# Editing a nanobody against an SCP2 domain

Our target is an SCP2 domain-containing protein from Bacillota.

Target sequence: MTKESIPSAENFFQEYWKDAKTKEDGLAEELCGTLQFDFRPSEDGVFVIRVENGKLLPLERTAVPNPTMSIRVGFPDFYKVKIGEEKFWKLLLFRKVKISGDKSFTKNFAAAGIN

Starting nanobody: QVQLQESGGGLVQAGGSLRLSCAASERTKGIVAIGWFRQGPGKEREFAAAINLRGGRTYYADSVKGRFTISRDNDKNTVYLQMNSLKPDDTAVYYCAAIVKTSDELNLFLPYEMYWGQGTQVTVSS

Computed backbone of the complex, before any changes:
């Protein structure tokens, strides 16, 4: 077994959110915003991580009108980047990912150790 | 901010050759890759070729493999696209693009920026 199968987007984000929740104390107390992962038109759909006053709210599946930051990509490519099988800059170069909104928003997550 | 200067476009007959150049500004730091894209009449902009500036690995669209060669100047952030055996279908505006890494954050959220040149016209006549 040299390579793990790709998990469902739902299972991946439930585990991601669970781990992120354990690290929320590292977020700035006043932080508010929405980080959207948009895998449409695929059936994987949309996942939104909402922060209010430095706290993570339950994981959302409904796209928001003006997310603080949005990442549009196919879930298989996204997962390959997460496990080191693909480089994010290649997705940008080949125009397989689109990032919109405030790109610095993810620095708040990184500062809390939410990766 | 990265500034990219393309040159070398022009009019050429089918079967001919052209060499495009893309020079990045000398103040540009963190360039990871430089590539060429093209947009033909009534078409969307499409990938043609790219080079990773660290390892020198090259990438080509199937439509140009064997005819186009991307290379770099060893001493500069200048990249060349040698276009041989040109066909009328190669007629397009060719854009240079650079991927720049601005910090060493997480792979998923690493801040990368993509900068575009103004484009250079290549016209291949029958």
């Amino acid at each position: 077994m040299t390579k793990e199968s790709i998990p469902s987007a739902e299972n991946f984000f439930q585990e991601y959110w669970k781990d992120a929740k354990t690290k929320e104390d590292g977020l700035a107390e006043e932080l508010c915003g929405t980080l959207q992962f948009d895998f449409r038109p695929s059936e994987d759909g949309v996942f939104v991580i909402r922060v209010e006053n430095g706290k993570l709210l339950p994981l959302e599946r409904t796209a928001v009108p003006n997310p603080t930051m949005s990442i549009r990509v196919g879930f298989p490519d996204f997962y390959k980047v997460k496990i080191g099988e693909e480089k994010f800059w290649k997705l940008l170069l080949f125009r397989k990912v689109k990032i919109s909104g405030d790109k610095s928003f993810t620095k708040n997550f990184a500062a809390a150790g939410i990766n | 901010q990265v500034q990219l200067q393309e040159s070398g476009g022009g009019l050429v007959q089918a079967g001919g050759s052209l060499r495009l150049s893309c020079a990045a500004s000398e103040r540009t730091k963190g360039i990871v890759a430089i590539g060429w894209f093209r947009q033909g009449p009534g078409k969307e902009r499409e990938f043609a070729a790219a080079i990773n500036l660290r390892g020198g690995r090259t990438y080509y669209a199937d439509s140009v493999k064997g005819r186009f060669t991307i290379s770099r100047d060893n001493d500069k952030n200048t990249v060349y696209l040698q276009m041989n055996s040109l066909k009328p279908d190669d007629t397009a505006v060719y854009y240079c693009a650079a991927i720049v890494k601005t910090s060493d954050e997480l792979n998923l959220f690493l801040p990368y920026e993509m900068y575009w040149g103004q484009g250079t016209q290549v016209t291949v006549s029958s």

The site includes a helical stretch with the target's hydrophobic Phe88, Trp89, Leu92, Leu93 and Phe94, alongside strand residues and a lysine-bearing helix. Numbering runs sequentially along each chain, without an antibody scheme.

Every structure and binding change here is computed, and none is measured. Each mutant is built on and compared with the best design so far, the reference. All edits are in the nanobody.

## 1. Y59S/I99V/F109V

With Y59S/I99V/F109V, predicted binding is far weaker. In the reference, CDR2's Tyr59 lies against target Lys90 and Phe94, while CDR3's Ile99 meets target Leu92 and Leu93 and its Phe109 meets target Ile71. All three shrink, probably sacrificing packing, but the mutant cannot be placed reliably.

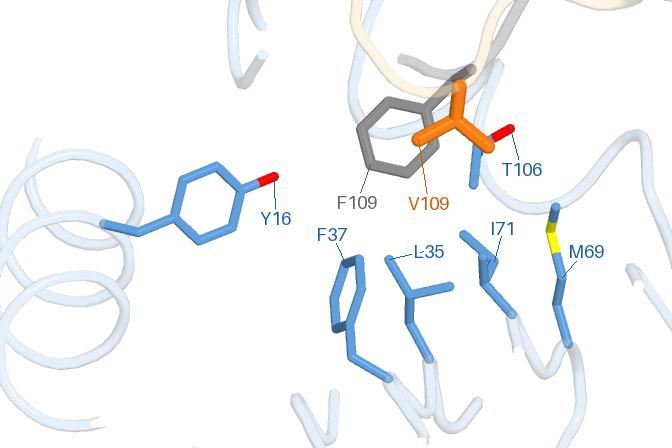
F109V near target Met69, Ile71 and Thr106, with the old side chain gray, the new one orange and target residues blue. Here and below, any dashes link polar atoms that lie close in one sampled model; a bond that most other predictions lack is treated as absent in the text.

## 2. I99R/L106I

I99R/L106I makes predicted binding much weaker, and the pose is uncertain. CDR3's Leu106 only grazes target Asn115, so we suspect Arg99, a long, charged side chain ill suited to target Leu92 and Leu93.

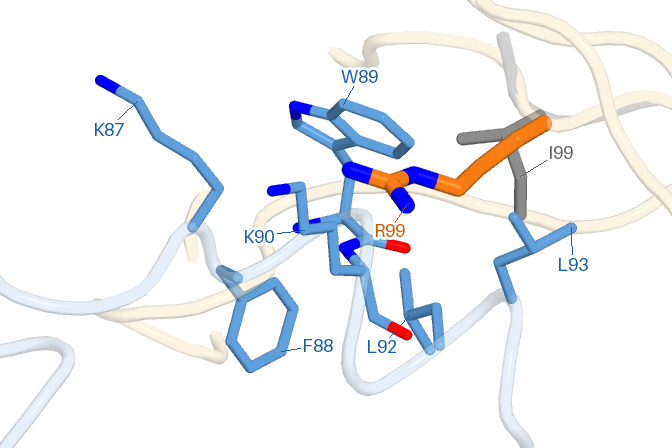
I99R, overlaid on the reference pose, near target Trp89, Leu92 and Leu93.

## 3. V32A/E105D/L108I

For V32A/E105D/L108I, predicted binding is weaker. Val32 in CDR1 rests on target Trp89; in CDR3, Glu105 touches target Lys107, and Leu108 brushes target Val81 and Phe88. Shortening the first two could cost reach, though we have no dependable structure to check.

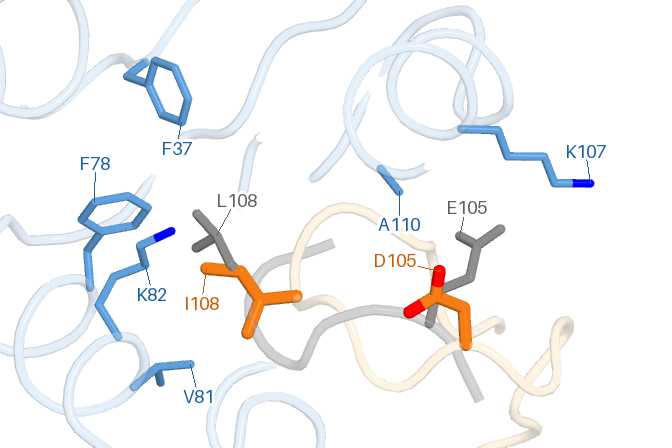
L108I and E105D near target Val81, Lys82 and Lys107.

## 4. L110K

L110K alone weakens predicted binding and leaves the pose unresolved. CDR3's Leu110 has no lasting target contact, so lost packing offers no explanation. Positive charge may be unwelcome near the target's lysines.

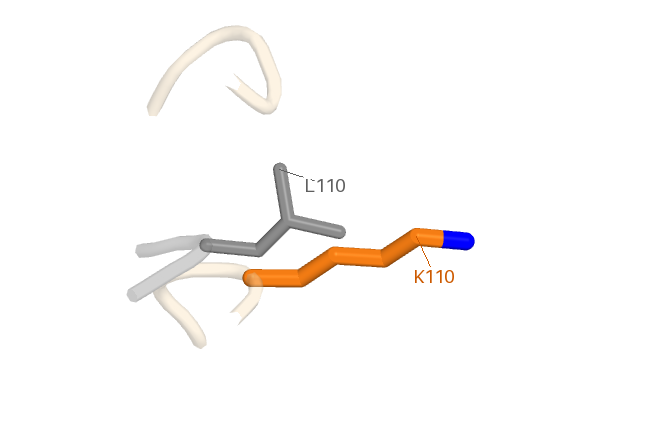
L110K, with no target residue close enough to draw.

## 5. A33Y/L106I

Predicted binding is far weaker with A33Y/L106I. Ala33 in CDR1 sits against target Trp89, where a tyrosine ring may not fit. That is tentative, since the model is unreliable and peripheral Leu106 changes too.

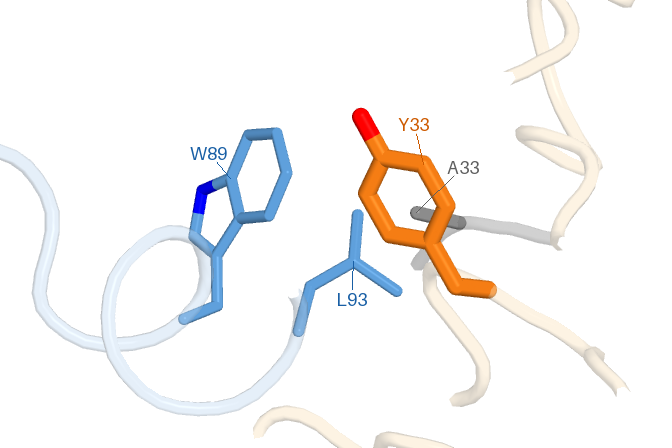
A33Y beside target Trp89 and Leu93.

## 6. F109N/Y112N

F109N/Y112N gives much weaker predicted binding. These CDR3 rings cover hydrophobic target residues: Phe109 meets Ile71, and Tyr112 meets Phe88 and Trp89. Small, polar asparagines are presumably poor substitutes, and no clear binding mode emerges.

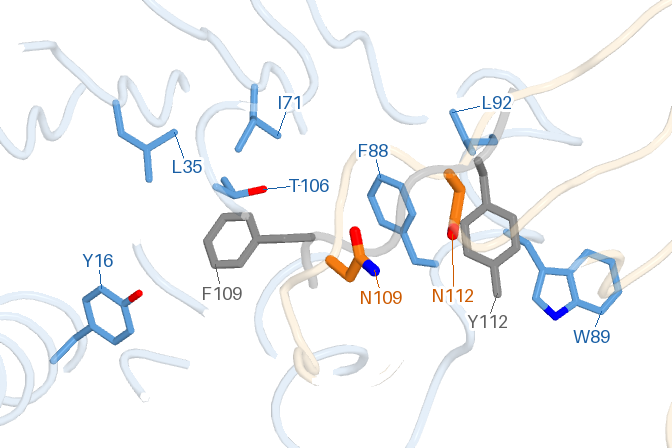
F109N and Y112N near target Ile71, Phe88 and Trp89.

## 7. L106V/L108V

L106V/L108V leaves predicted binding essentially unchanged. Val106 still skims target Asn115, and Val108 settles against target Val81, which leucine only brushed. Nanobody Phe109 also gains that valine, while Glu105 loses target Lys107. Smaller hydrophobic residues seem tolerated here, but we keep the starting design.

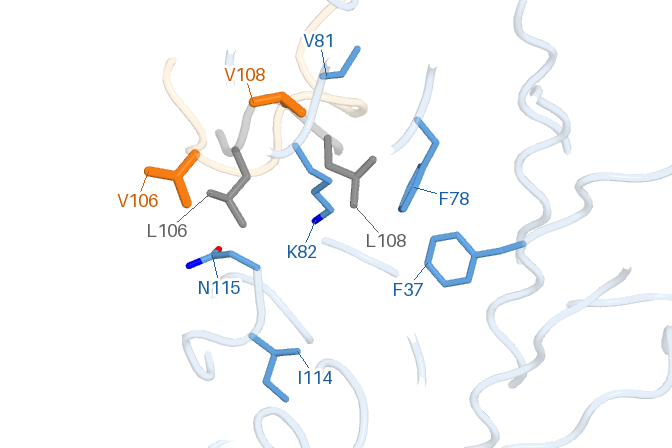
L108V and L106V near target Val81, Lys82 and Asn115.

## 8. M114I

With M114I, predicted binding is weaker. CDR3's Met114 lies on target Leu92 and Leu93. Isoleucine is also hydrophobic, but its branching may fit less well than flexible methionine; the pose is too uncertain to tell.

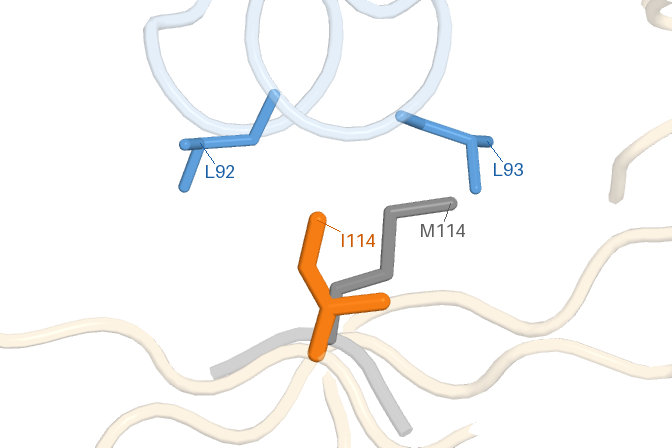
M114I beside target Leu92 and Leu93.

## 9. A33P/L108I

A33P/L108I makes predicted binding stronger. Pro33 keeps alanine's contact with target Trp89, and Ile108 now nestles against target Phe78 and Lys82. Nanobody Arg45 no longer sits close to the like-charged target Arg95, although Glu105 loses target Lys107 and Met114 loses target Leu93.

Proline may steady CDR1 while isoleucine improves packing, but we cannot divide the credit. Both edits enter the reference.

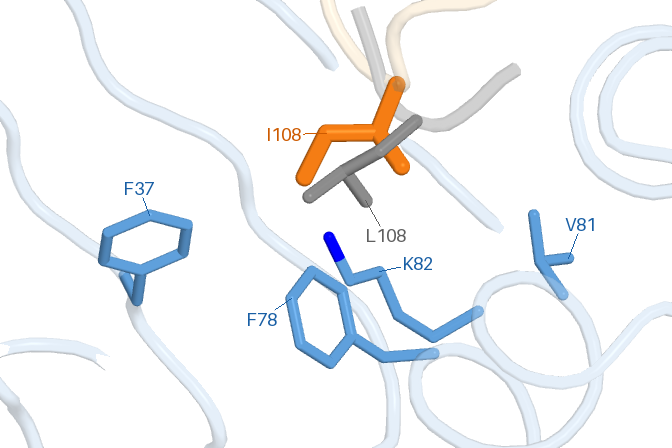
L108I among target Phe37, Phe78, Val81 and Lys82.

## 10. P33D/A50L/L110D

Predicted binding becomes far weaker with P33D/A50L/L110D, and the pose is undetermined. Asp33 would bring charge against target Trp89, and Leu50 would add bulk where CDR2's alanine meets target Leu93. Either could hurt, while the effect of replacing the uncommitted Leu110 stays unknown.

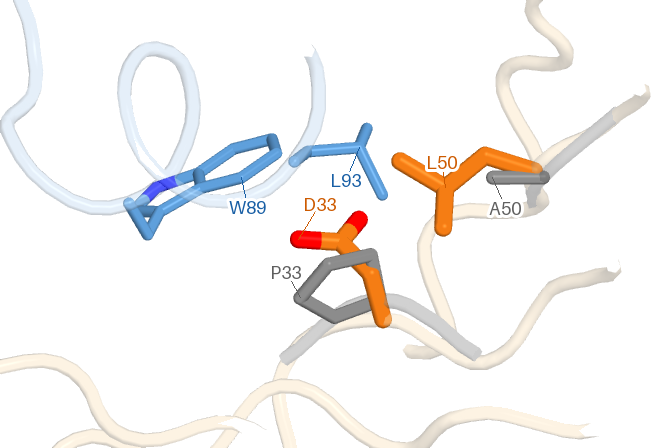
P33D and A50L, overlaid on the reference pose, near target Trp89 and Leu93.

## 11. F109Y/L110E/P111R

F109Y/L110E/P111R yields stronger predicted binding. In the reference, Phe109 touches target Leu35, Phe37 and Thr106; tyrosine keeps Thr106 and trades the others for target Met69, Ile71, Phe88 and Ile99. Unlike leucine, Glu110 reaches target Lys103 and Ser104, where negative charge should suit the lysine. Arg111, like the proline it replaces, makes no persistent contact.

Elsewhere, nanobody Asn107 gains packing and a hydrogen bond with target Thr106, and Pro33 reaches target Leu93, while Ile108 leaves target Phe78 and Lys82. CDR3 appears to reseat itself, and we carry all three edits forward together.

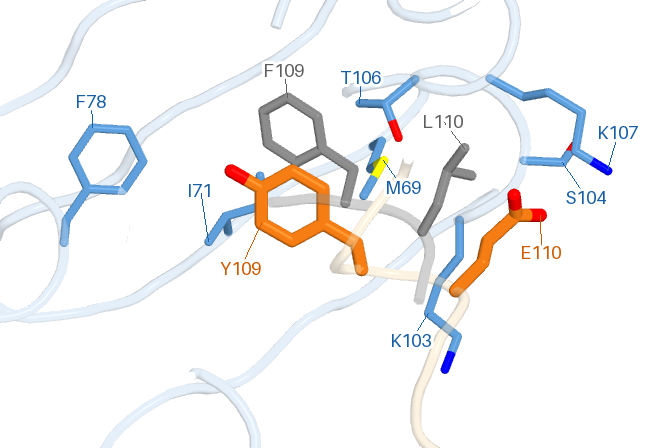
F109Y and L110E near target Met69, Ile71, Lys103, Ser104 and Thr106.

## 12. A50M/Y112I/E113L

For A50M/Y112I/E113L, predicted binding is much weaker, with no trustworthy pose. Methionine may crowd target Leu93, isoleucine removes the ring lying on target Trp89 and Leu92, and leucine cannot keep the salt bridge from CDR3's Glu113 to target Lys103. Any of these could contribute.

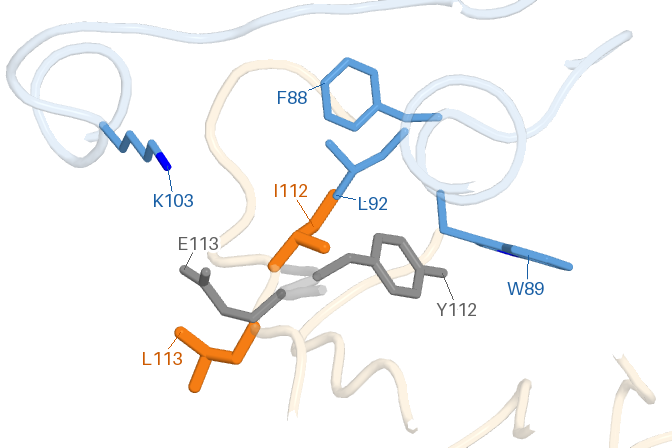
Y112I and E113L near target Trp89, Leu92 and Lys103.

## 13. S103P

S103P makes predicted binding far stronger. Neither serine nor proline at this CDR3 position holds a target contact. Instead, nanobody Glu105 gains a salt bridge to target Lys107, and framework Arg45 gains a backbone hydrogen bond with target Arg95. Proline restricts the backbone, so we infer that it favors a loop shape suited to the site. This mutant becomes the reference.

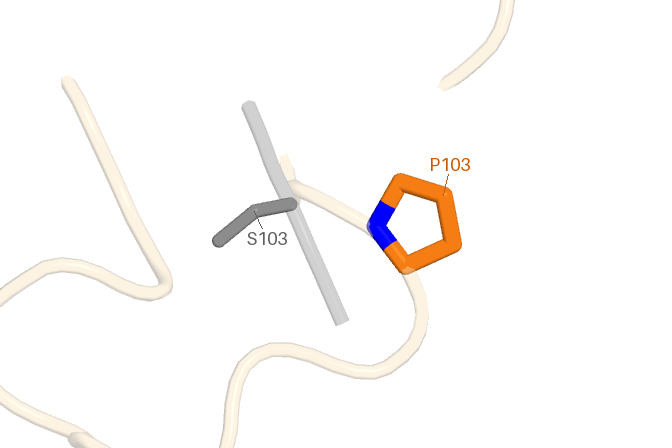
S103P, with no target residue near enough to show.

## 14. Y112W

With Y112W, predicted binding is far weaker. Tryptophan meets target Phe88 and Trp89 just as tyrosine does, so the contacts do not explain the loss. The larger ring may fit awkwardly, or the hydroxyl may matter.

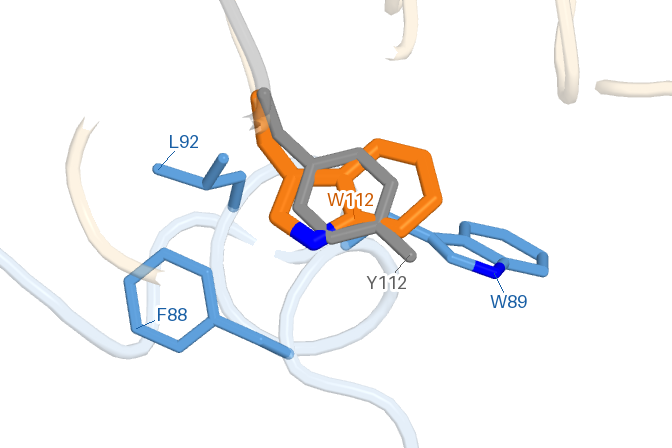
Y112W beside target Phe88, Trp89 and Leu92.

## 15. Y59F/Y112S/E113D

Y59F/Y112S/E113D greatly weakens predicted binding and leaves the placement in doubt. Tyr59, against target Phe94, loses its hydroxyl, and the acid paired with target Lys103 gets shorter. Removing Tyr112's ring from target Phe88 and Trp89 looks the likeliest cause, though it is not isolated.

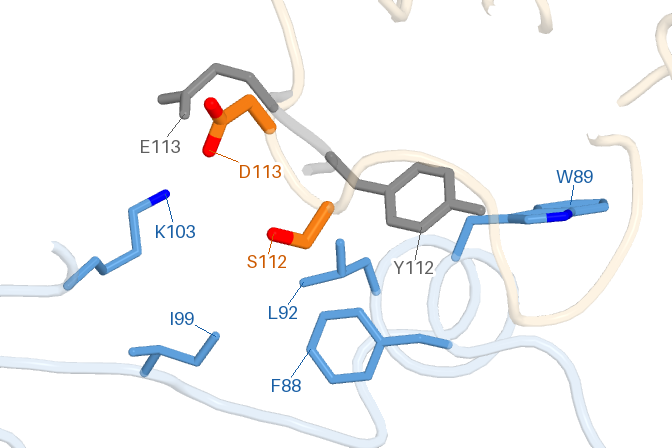
Y112S and E113D, overlaid on the reference pose, near target Phe88, Trp89 and Lys103.

## 16. Y112V

Predicted binding is much weaker with Y112V, which gives no settled pose. Valine probably cannot cover target Phe88 and Trp89 as tyrosine does. Taken with the tryptophan mutant, this suggests a need for tyrosine's particular shape or chemistry, beyond hydrophobicity.

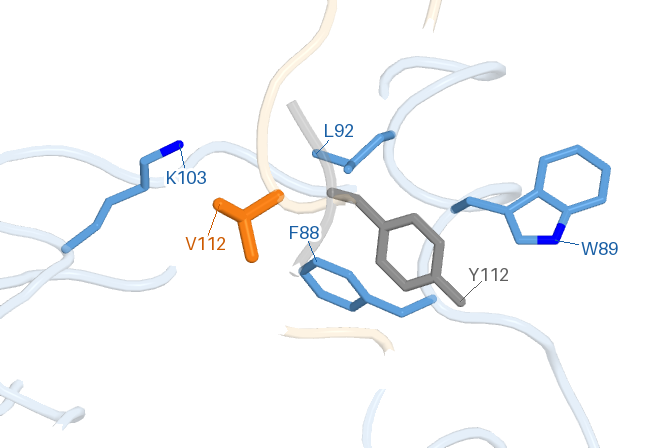
Y112V, overlaid on the reference pose, near target Phe88, Trp89 and Leu92.

## 17. Y59W/N107D/Y109F

Y59W/N107D/Y109F leads to far weaker predicted binding. Trp59 keeps target Phe94 and adds target Trp89, while Phe109 retains tyrosine's packing partners. Asp107 preserves the hydrogen bond to target Thr106 but loses the one to target Lys103's backbone, plausibly because aspartate lacks asparagine's amide donor.

Nanobody Glu110 also loses the salt bridge it makes to target Lys107 in the reference, keeping only packing there and gaining a hydrogen bond to target Ser104's backbone. This rearranged polar network may explain the drop, but no single edit can be blamed.

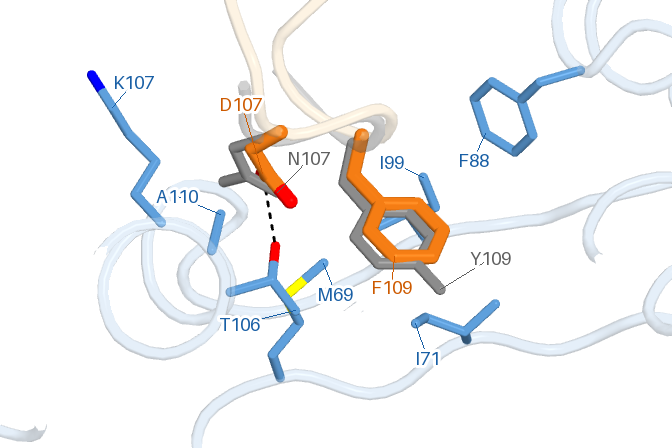
Y109F and N107D near target Met69, Ile71, Thr106 and Lys107.

## What this target wants

The best design is mutant 13, carrying A33P/S103P/L108I/F109Y/L110E/P111R. Its modelled interface is confident, and its predicted binding is far stronger than the starting nanobody's.

Final sequence: QVQLQESGGGLVQAGGSLRLSCAASERTKGIVPIGWFRQGPGKEREFAAAINLRGGRTYYADSVKGRFTISRDNDKNTVYLQMNSLKPDDTAVYYCAAIVKTPDELNIYERYEMYWGQGTQVTVSS

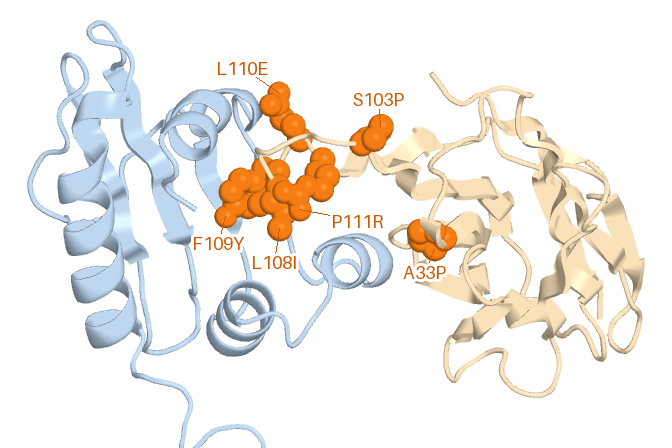
The final complex, with the target pale blue, the nanobody pale orange and side chains that differ from the start as orange spheres.

The predictions favor close hydrophobic packing on the target's stretch from Phe88 to Phe94. The nanobody supplies compact Val32, Pro33 and Ala50, aliphatic Ile99 and Ile108, and aromatic Phe37, Phe47, Tyr59 and Tyr112. The evidence is clearest for tyrosine at 112, and methionine is preferred to isoleucine at 114. Nanobody Tyr109 extends the packing to target Met69, Ile71 and Ile99.

Around target Lys103, Thr106 and Lys107, the predictions favor polar partners: nanobody glutamates at 105, 110 and 113 for salt bridges, and Asn107 for hydrogen bonds. They also favor proline at nanobody position 103, apparently for loop shape.

They argue against lysine at nanobody position 110 and against either enlarging or shrinking Tyr112. More tentatively, since those edits come in combinations, they discourage bulk at 33 and 50, charge at 33 and 99, and small side chains at 109.